# Editing a nanobody against an AraC-family regulator

The target is an AraC-family transcriptional regulator from Geomicrobium sp. JCM 19055, possibly just one domain of it. The binding site is a largely helical surface that includes a short loop.

Target sequence: MSLSMNATYLSTLFKKEVGITLSSYVQNQKIFEACALMTQTDLTITEIYYRLGFYDQSYFSKVFKKVVGTSPKQYKRTIQSHAASPLLKIENTHT

Starting nanobody: DVQLVESGGGLVNPGGSLRLSCAASGRTSRIIFMGWFRQAPGKEREFVVAISRDDDTYDAVSLEGRFTISRDNAKNTVYLQINSLRPEDTAVYYCASMDPSPYPSYYSERSYNYWGQGTLVTVSS

A model of the two together, with the target as the first chain:
Amino acid sequence: MSLSMNATYLSTLFKKEVGITLSSYVQNQKIFEACALMTQTDLTITEIYYRLGFYDQSYFSKVFKKVVGTSPKQYKRTIQSHAASPLLKIENTHT
Amino acid sequence: DVQLVESGGGLVNPGGSLRLSCAASGRTSRIIFMGWFRQAPGKEREFVVAISRDDDTYDAVSLEGRFTISRDNAKNTVYLQINSLRPEDTAVYYCASMDPSPYPSYYSERSYNYWGQGTLVTVSS
């Protein structure tokens, strides 16, 4: 009883302050770690999800897609496509 | 580079509805999210809704489902449907797109690479 009351209060406060549930936030952080590893290292998708405590590639892919909006395989492929332009800083003021 | 052009802003009465459009052009093949943010006078820009590459949608919980995003894949255009408009919805609405990065957070403006110029929505009080 006491643990569930504290957890409910903290979850409600977190949702109000951050705008997503605490459970979603924690899951998102693991997936962001996966994204960082994909962009910054040569680790395979299998090596990545094992490091992050996933044991099932199918489950990892479902969670990843929910957070990032595409599969891990497609995301890695998209990273390797043509690089974005370095001109991002100019976008906001002029024609 | 990606170019984003918003349209559809204007003056509306409370309780009304409005549909904003955002056309994306240029190097759009790397986009993983397109999203809408808004900035009310004197406030920080805040997340409204986003749509992923695979058409999954994400909305800010605080907006109670009054804001809906959709996409026309044939034209690289996303839409923001705003229903039950309230005076506090008065803001400049910005379209943004996100390419892959180490931290692809759909609700964080820092994760978005390209931004439109914004379109003003005014809800009379």

Residues are numbered sequentially along each chain, without an antibody numbering scheme. All structures and effects on binding are computed, and none is measured.

At the start, the nanobody's CDR3 loop lies against target Phe32, Cys35, Val68 and Tyr75, with CDR1 alongside. In CDR2, Asp54 and Asp56 form salt bridges with target Lys65. Each trial edits the working design, meaning the best so far, and is compared with it. Edits carry forward only where stated.

## CDR3 and CDR2 along the target helices

Trial 1 combines p.Asp99Glu, p.Ser101Gly and p.Tyr106Arg. Asp99 has no steady contact, Ser101 hydrogen-bonds through its backbone to target Tyr75, and Tyr106 grazes target Ile20 and Val67. Predicted binding is reduced. Gly101 keeps the bond, Arg106 bonds to the backbone of target Val67, and binder Tyr103 reaches target Phe32. However, backbone bonds to target Gly69 and Ala36 disappear, as does packing on target Lys66, and these losses may outweigh the gains.

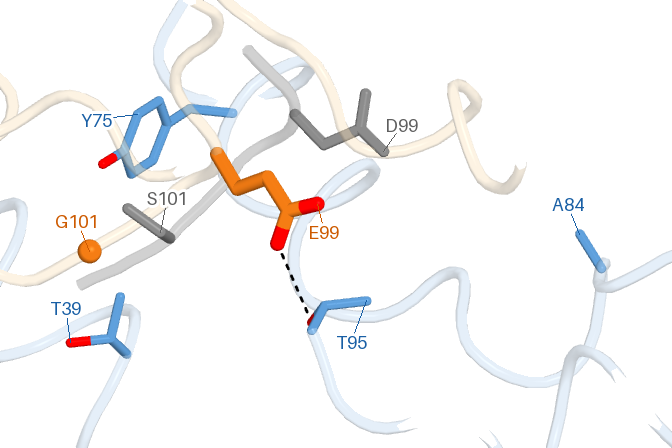
The p.Ser101Gly and p.Asp99Glu edits near target Thr39 and Tyr75, with old side chains gray, new ones orange and target residues blue. Throughout, dashed lines are the polar contacts of just the one model drawn; a bond that most other predictions lack is treated as absent in the text.

Trial 2 makes p.Tyr58Trp, p.Asp99Asn and p.Asn113Met. Tyr58 rests on target Lys66 and bonds to its backbone, Asp99 has no stable partner, and Asn113 brushes target Glu91. The variant comes out far behind in the prediction, with no reliable placement on the target. Losing the tyrosine hydroxyl may contribute, but the edits cannot be separated.

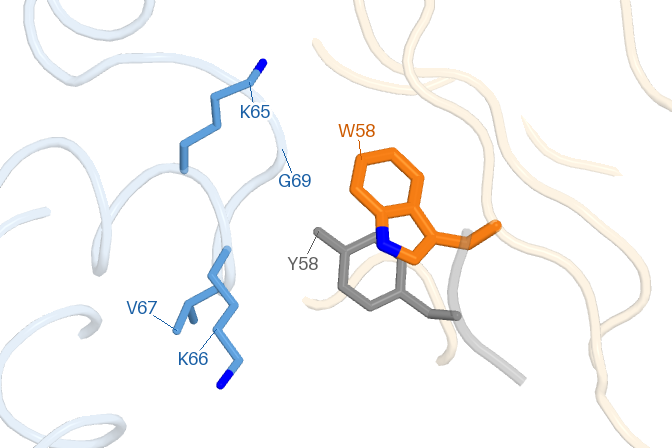
The p.Tyr58Trp edit beside target Lys65, Lys66 and Gly69.

Trial 3 brings p.Ser52Leu, p.Ser101Trp and p.Pro102Ile. Ser52 bonds to the backbone of target Gly69, Ser101 bonds to target Tyr75, and Pro102 contacts target Ala36 and Thr39. This is a much poorer predicted binder, and its position is uncertain. All the replacements are bulkier, so crowding is plausible.

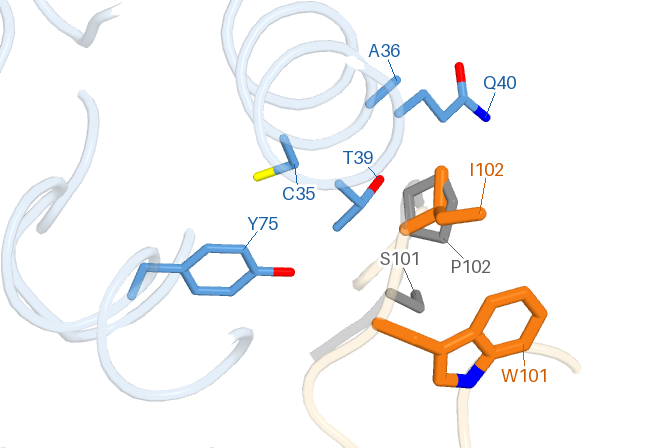
The p.Pro102Ile and p.Ser101Trp edits, overlaid on the earlier pose near target Ala36, Thr39 and Tyr75.

## Around target Lys66, Val67 and Val68

Trial 4 tests p.Phe33Ile, replacing a CDR1 ring that packs on target Val68. The edit is expected to reduce affinity sharply, and no convincing complex emerges. In this setting, the shorter, branched isoleucine may not fill the space the ring leaves.

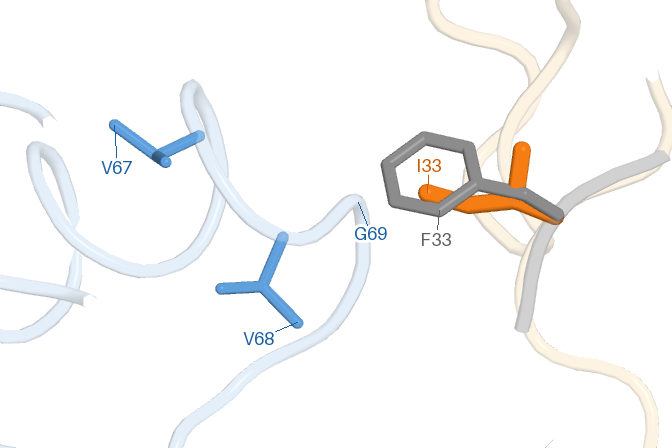
The p.Phe33Ile edit, overlaid on the earlier pose at target Val67, Val68 and Gly69.

Trial 5 joins p.Phe33His, p.Ser52Ala and p.Ser101Glu, at residues touching target Val68, Gly69 and Tyr75, respectively. Predicted binding is greatly reduced, with no dependable pose. A more polar ring, a missing hydroxyl or a new charge could each be responsible.

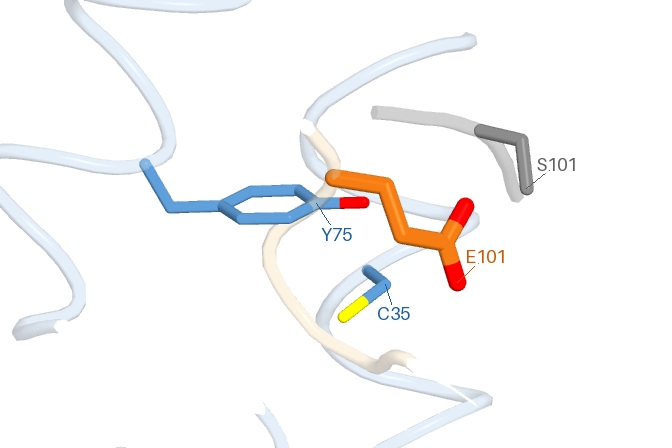
The p.Ser101Glu edit, overlaid on the earlier pose near target Cys35 and Tyr75.

Trial 6 isolates p.Tyr106Arg, where the tyrosine only skims target Ile20 and Val67. It comes out far behind in the prediction and lacks a settled binding position. Those faint contacts do not explain the result, especially since the same edit allowed a pose in trial 1.

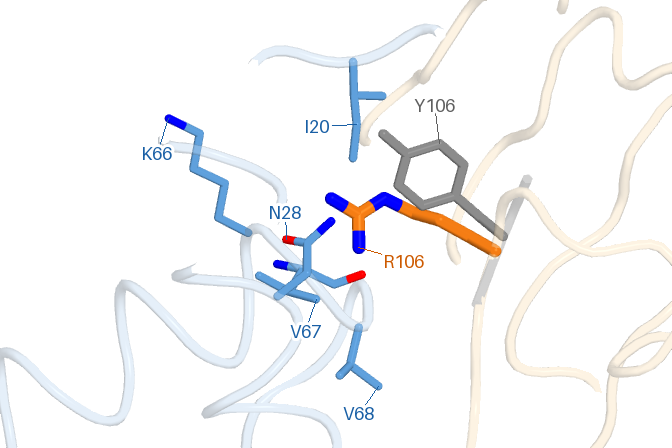
The p.Tyr106Arg edit, overlaid on the earlier pose near target Ile20, Lys66 and Val67.

Trial 7 makes p.Tyr58His, changing the ring that packs on target Lys66 and bonds to its backbone. The result is a much poorer predicted binder that cannot be placed with confidence. Histidine can form hydrogen bonds, but it may be too short to stand in for tyrosine.

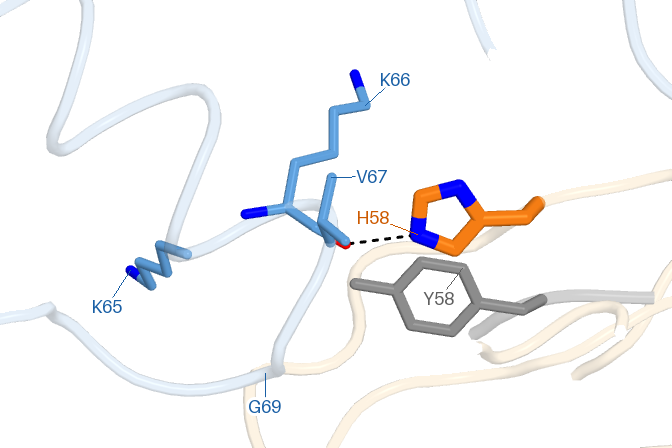
The p.Tyr58His edit beside target Lys65, Lys66 and Gly69.

Trial 8, p.Tyr106Phe, removes only the hydroxyl from the residue grazing target Ile20 and Val67. Predicted binding is again greatly reduced, and the pose becomes unreliable. The contacts offer no explanation for so large an effect.

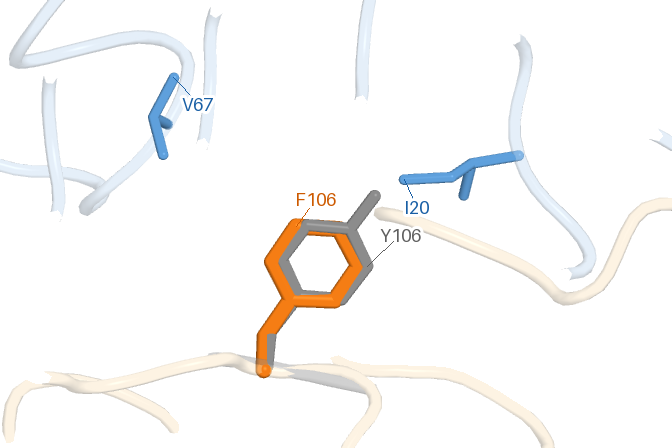
The p.Tyr106Phe edit, overlaid on the earlier pose near target Ile20 and Val67.

## Target Tyr75 and the surrounding surface

Trial 9 tests p.Ser101Gly alone, at the residue whose backbone bonds to target Tyr75. Predicted binding is improved, and this becomes the working design. The bond survives, since it needs no side chain. Binder Tyr103 now packs on target Phe32, while binder Tyr58 stops packing on target Lys66. Glycine's backbone freedom may help CDR3 settle, a benefit apparently outweighed by its companion edits in trial 1.

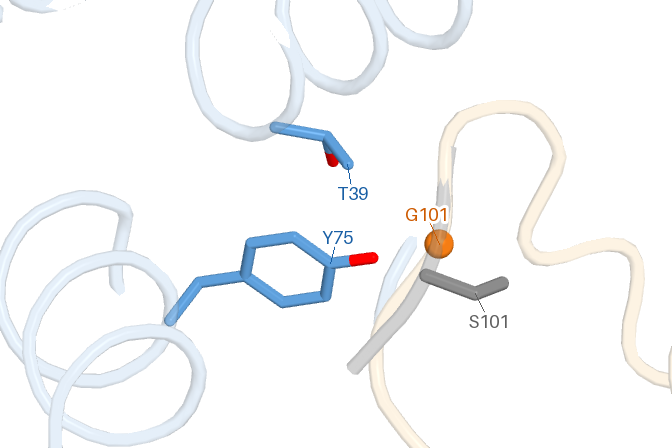
The p.Ser101Gly edit near target Thr39 and Tyr75.

Trial 10 combines p.Phe33Ile, p.Ser105Met and p.Ser108Asp. Phe33 lies on target Val68, Ser105 lies on target Phe32, and Ser108 has no lasting contact. Together they are expected to reduce affinity sharply, and no trustworthy pose remains. This resembles trial 4, although either serine replacement could also contribute.

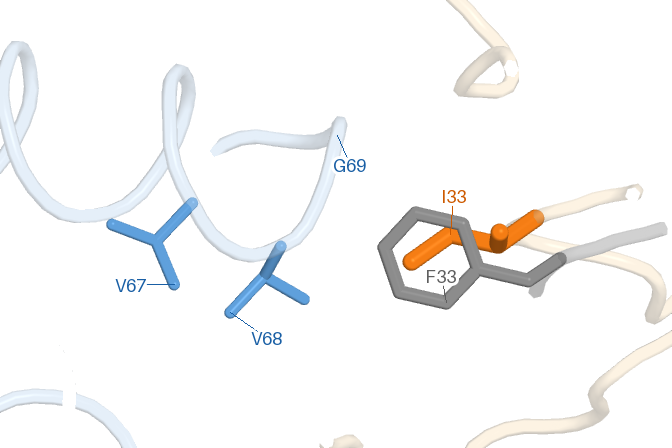
The p.Phe33Ile edit beside target Val67, Val68 and Gly69.

Trial 11 introduces p.Tyr58Asn, p.Gly101Met and p.Pro102Phe. The old residues contact target Lys66, Tyr75 and Ala36, respectively. The variant comes out far behind in the prediction, its placement unresolved. Replacing a glycine-proline pair could reshape CDR3, and asparagine lacks tyrosine's reach.

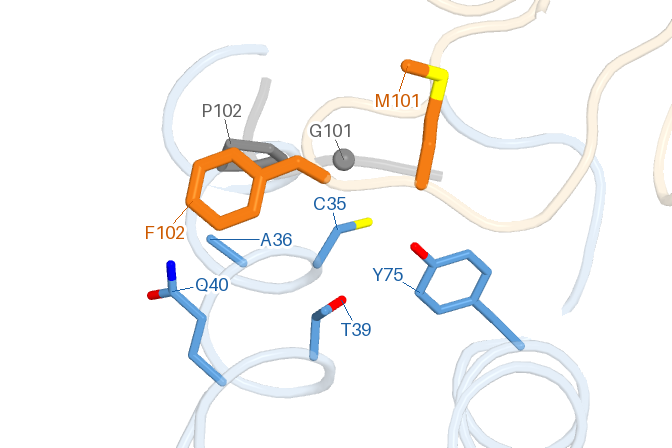
The p.Pro102Phe and p.Gly101Met edits near target Ala36, Thr39 and Tyr75.

Trial 12 makes p.Ile32Met, where isoleucine packs on target Tyr75. This is a poorer predicted binder. Methionine touches target Thr70 as well as Tyr75, and binder Ala60 meets target Gly19, but binder Pro100 loses target Ile79. The longer, more flexible side chain may disturb the neighboring hydrophobic packing.

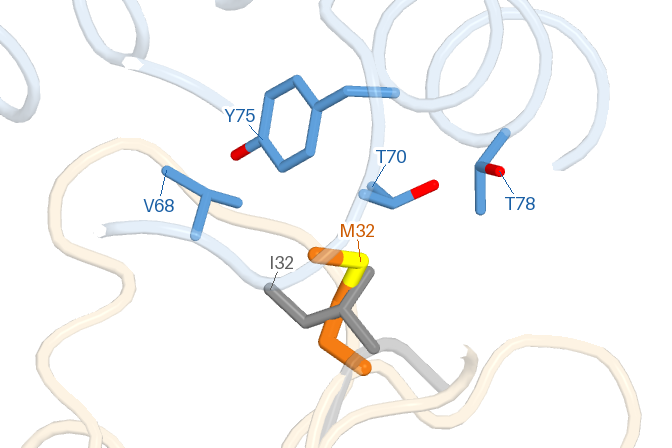
The p.Ile32Met edit among target Val68, Thr70, Tyr75 and Thr78.

Trial 13 groups p.Arg30Asn, p.Arg53Pro and p.Pro102Ser. Arg30 bonds to target His82, Arg53 brushes target Gly69, Thr70, Gln74 and Thr78, and Pro102 rests on target Ala36. Predicted binding is greatly reduced, leaving no credible pose. Adding a proline to one loop and removing one from another may distort both.

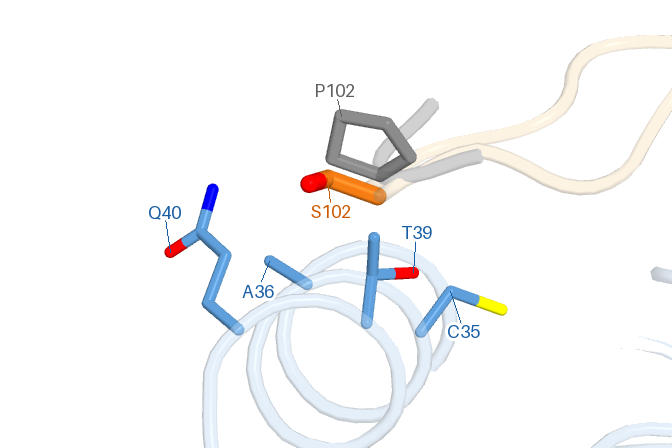
The p.Pro102Ser edit, overlaid on the earlier pose near target Cys35, Ala36 and Thr39.

## The target loop from Gly69 to Ser71 and its flanks

Trial 14 combines p.Phe33Ile, p.Arg53Lys and p.Asp99Glu. Phe33 packs on target Val68, Arg53 lightly touches the target loop, Gln74 and Thr78, and Asp99 has no steady partner. The variant comes out ahead in the prediction, and all three edits enter the working design.

The nanobody shifts, setting Ile33 on target Gly69 and Lys53 on target Gln74, while Glu99 makes no steady contact. Binder Ile32 gains target Thr70 and Thr78, binder Ser52 moves its packing from target Gly69 to Thr70, and binder Tyr58 releases target Lys66. Ile33 fared badly in trials 4 and 10, so its effect appears to depend on the residues around it. The new fit probably belongs to the combination, and no single edit can take the credit.

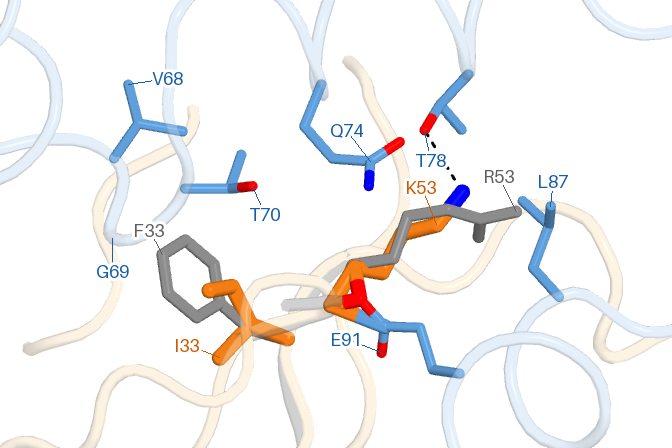
The p.Arg53Lys and p.Phe33Ile edits near target Val68, Gly69 and Gln74, with the old binder overlaid on the new pose.

Trial 15 tests p.Ser52Asn. The serine bonds to the backbone of target Gly69 and packs on target Thr70. The edit is expected to reduce affinity greatly. Asparagine keeps the bond, but the pose shifts: binder Lys53 leaves target Gln74, and binder Asp54 loses bonds to target Thr70 and Ser71. The larger amide probably pushes CDR2 out of alignment.

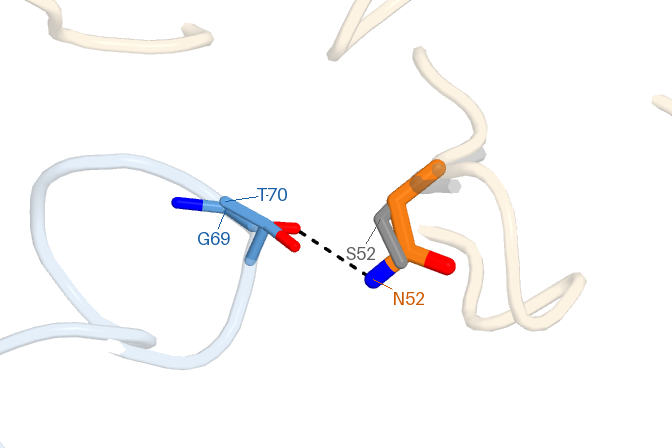
The p.Ser52Asn edit beside target Gly69 and Thr70.

Trial 16 makes p.Arg27Val, p.Tyr58Asn and p.Ser105Trp. Arg27 has no steady contact, Tyr58 now packs on target Gly69 and bonds to its backbone, and Ser105 skims target Phe32, Val67 and Val68. This is a much poorer predicted binder. In a shifted pose, Trp105 packs on target Phe32, but neither Val27 nor Asn58 holds a contact. Binder Ile32, Ser52 and Lys53 lose contacts with target Thr70, Gly69 and Gln74, respectively, which the new packing seemingly cannot offset.

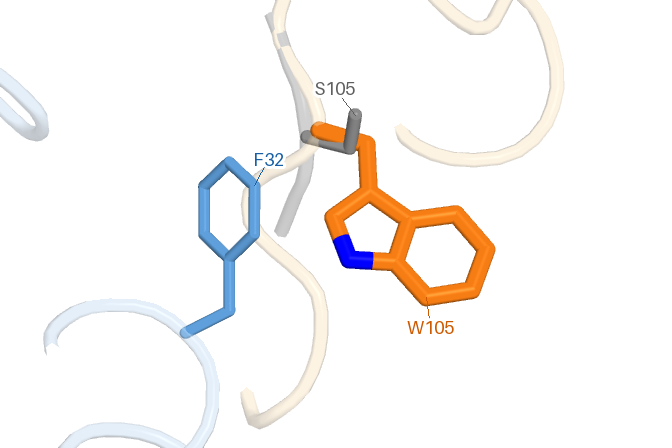
The p.Ser105Trp edit at target Phe32, with the old binder overlaid on the new pose.

Trial 17 revisits p.Tyr106Phe. The tyrosine now packs on target Val67, Val68 and Gly69 and shares a backbone-to-backbone bond with Val67. Predicted binding is essentially unchanged, and the working design keeps tyrosine. Phenylalanine preserves these contacts and adds target Lys66. The hydroxyl seems dispensable in this pose, in contrast to trial 8.

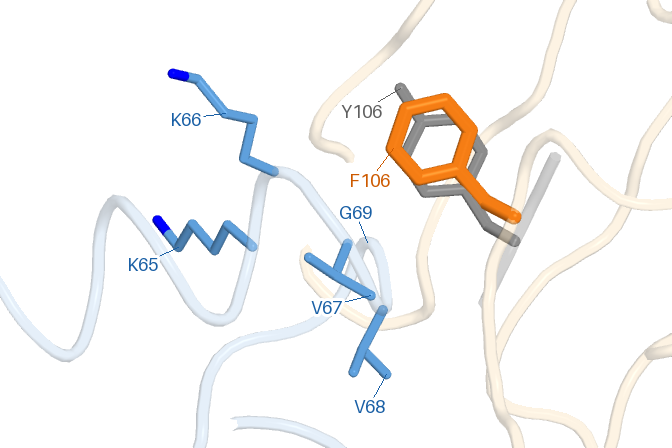
The p.Tyr106Phe edit along target Lys66, Val67, Val68 and Gly69.

Trial 18 makes p.Asp54Gly. The aspartate hydrogen-bonds to target Thr70 and Ser71, including the latter's backbone, and packs on target Gln74. Predicted binding is greatly reduced, with no reliable pose. Glycine has no carboxylate to accept those bonds, so CDR2 probably loses an anchor.

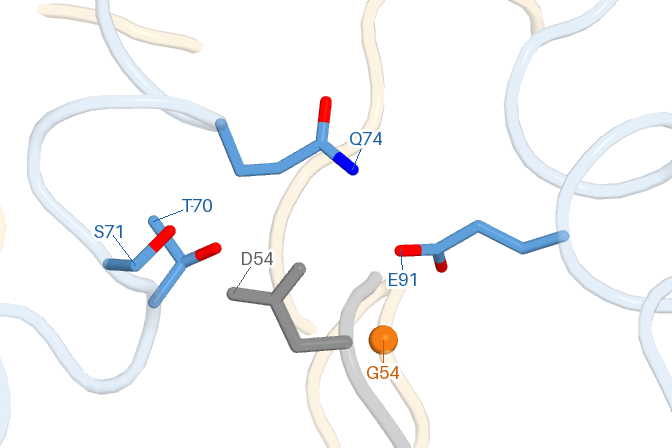
The p.Asp54Gly edit, overlaid on the earlier pose near target Thr70, Ser71 and Gln74.

Trial 19 combines p.Lys53Arg, p.Ser105Asn and p.Tyr106Arg. Lys53 packs on target Gln74, Ser105 grazes target Phe32, Val67 and Val68, and Tyr106 covers target Val67 to Gly69. The variant comes out behind in the prediction. As the pose shifts, Arg53 retains target Gln74 and Asn105 packs on target Phe32. Arg106 keeps the backbone bond to target Val67, and both packs on and bonds to target Lys66. Losing the ring's broad packing may be the cost, though that edit is not isolated here.

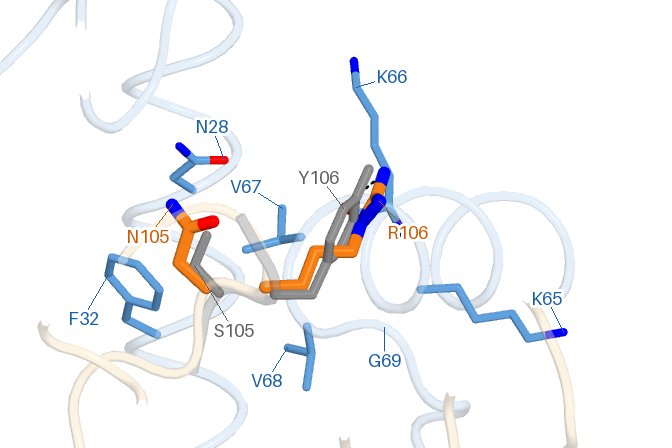
The p.Tyr106Arg and p.Ser105Asn edits near target Phe32, Lys66 and Val67, with the old binder overlaid on the new pose.

## The interface as a whole

The best design is that of trial 14, carrying p.Phe33Ile, p.Arg53Lys, p.Asp99Glu and p.Ser101Gly. It is a far better predicted binder than the start, with a confidently modelled interface.

Final nanobody: DVQLVESGGGLVNPGGSLRLSCAASGRTSRIIIMGWFRQAPGKEREFVVAISKDDDTYDAVSLEGRFTISRDNAKNTVYLQINSLRPEDTAVYYCASMEPGPYPSYYSERSYNYWGQGTLVTVSS

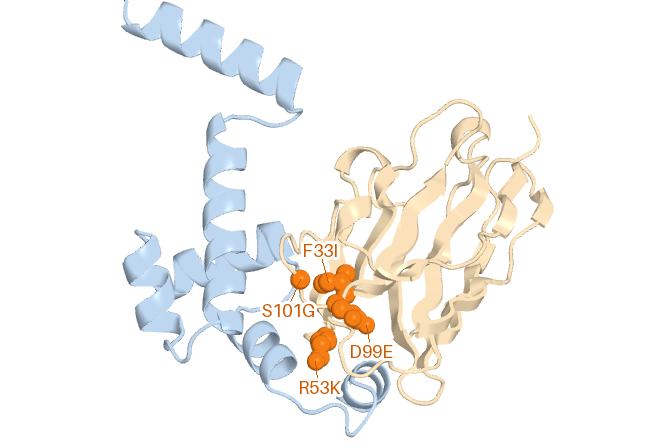
The whole final complex, with the target pale blue, the binder pale orange and side chains that differ from the start as orange spheres.

The predictions favor nonpolar cover for target Phe32, Cys35, Val68, Tyr75 and Ile79, supplied by binder Ile32, Pro100, Tyr103 and Pro104. They favor glycine at binder position 101, where the backbone bonds to target Tyr75. In the final pose, either tyrosine or phenylalanine at binder position 106 suits target Val67 to Gly69.

Around the target's Gly69 to Ser71 loop, they favor well-placed hydrogen bonds from the binder: a small Ser52, a carboxylate at Asp54 and the long ring of Tyr58. Binder Asp56 pairs with target Lys65, though it was never varied. Ile33 is favored only in the company of Lys53 and Glu99.

The predictions argue against enlarging binder Ser52, stripping the side chain from Asp54, shortening Tyr58 or putting methionine at position 32. Bulky replacements at binder positions 101 and 102 also fare poorly, though only combinations were tried. An added contact is no gain if it displaces the neighbors that hold this surface.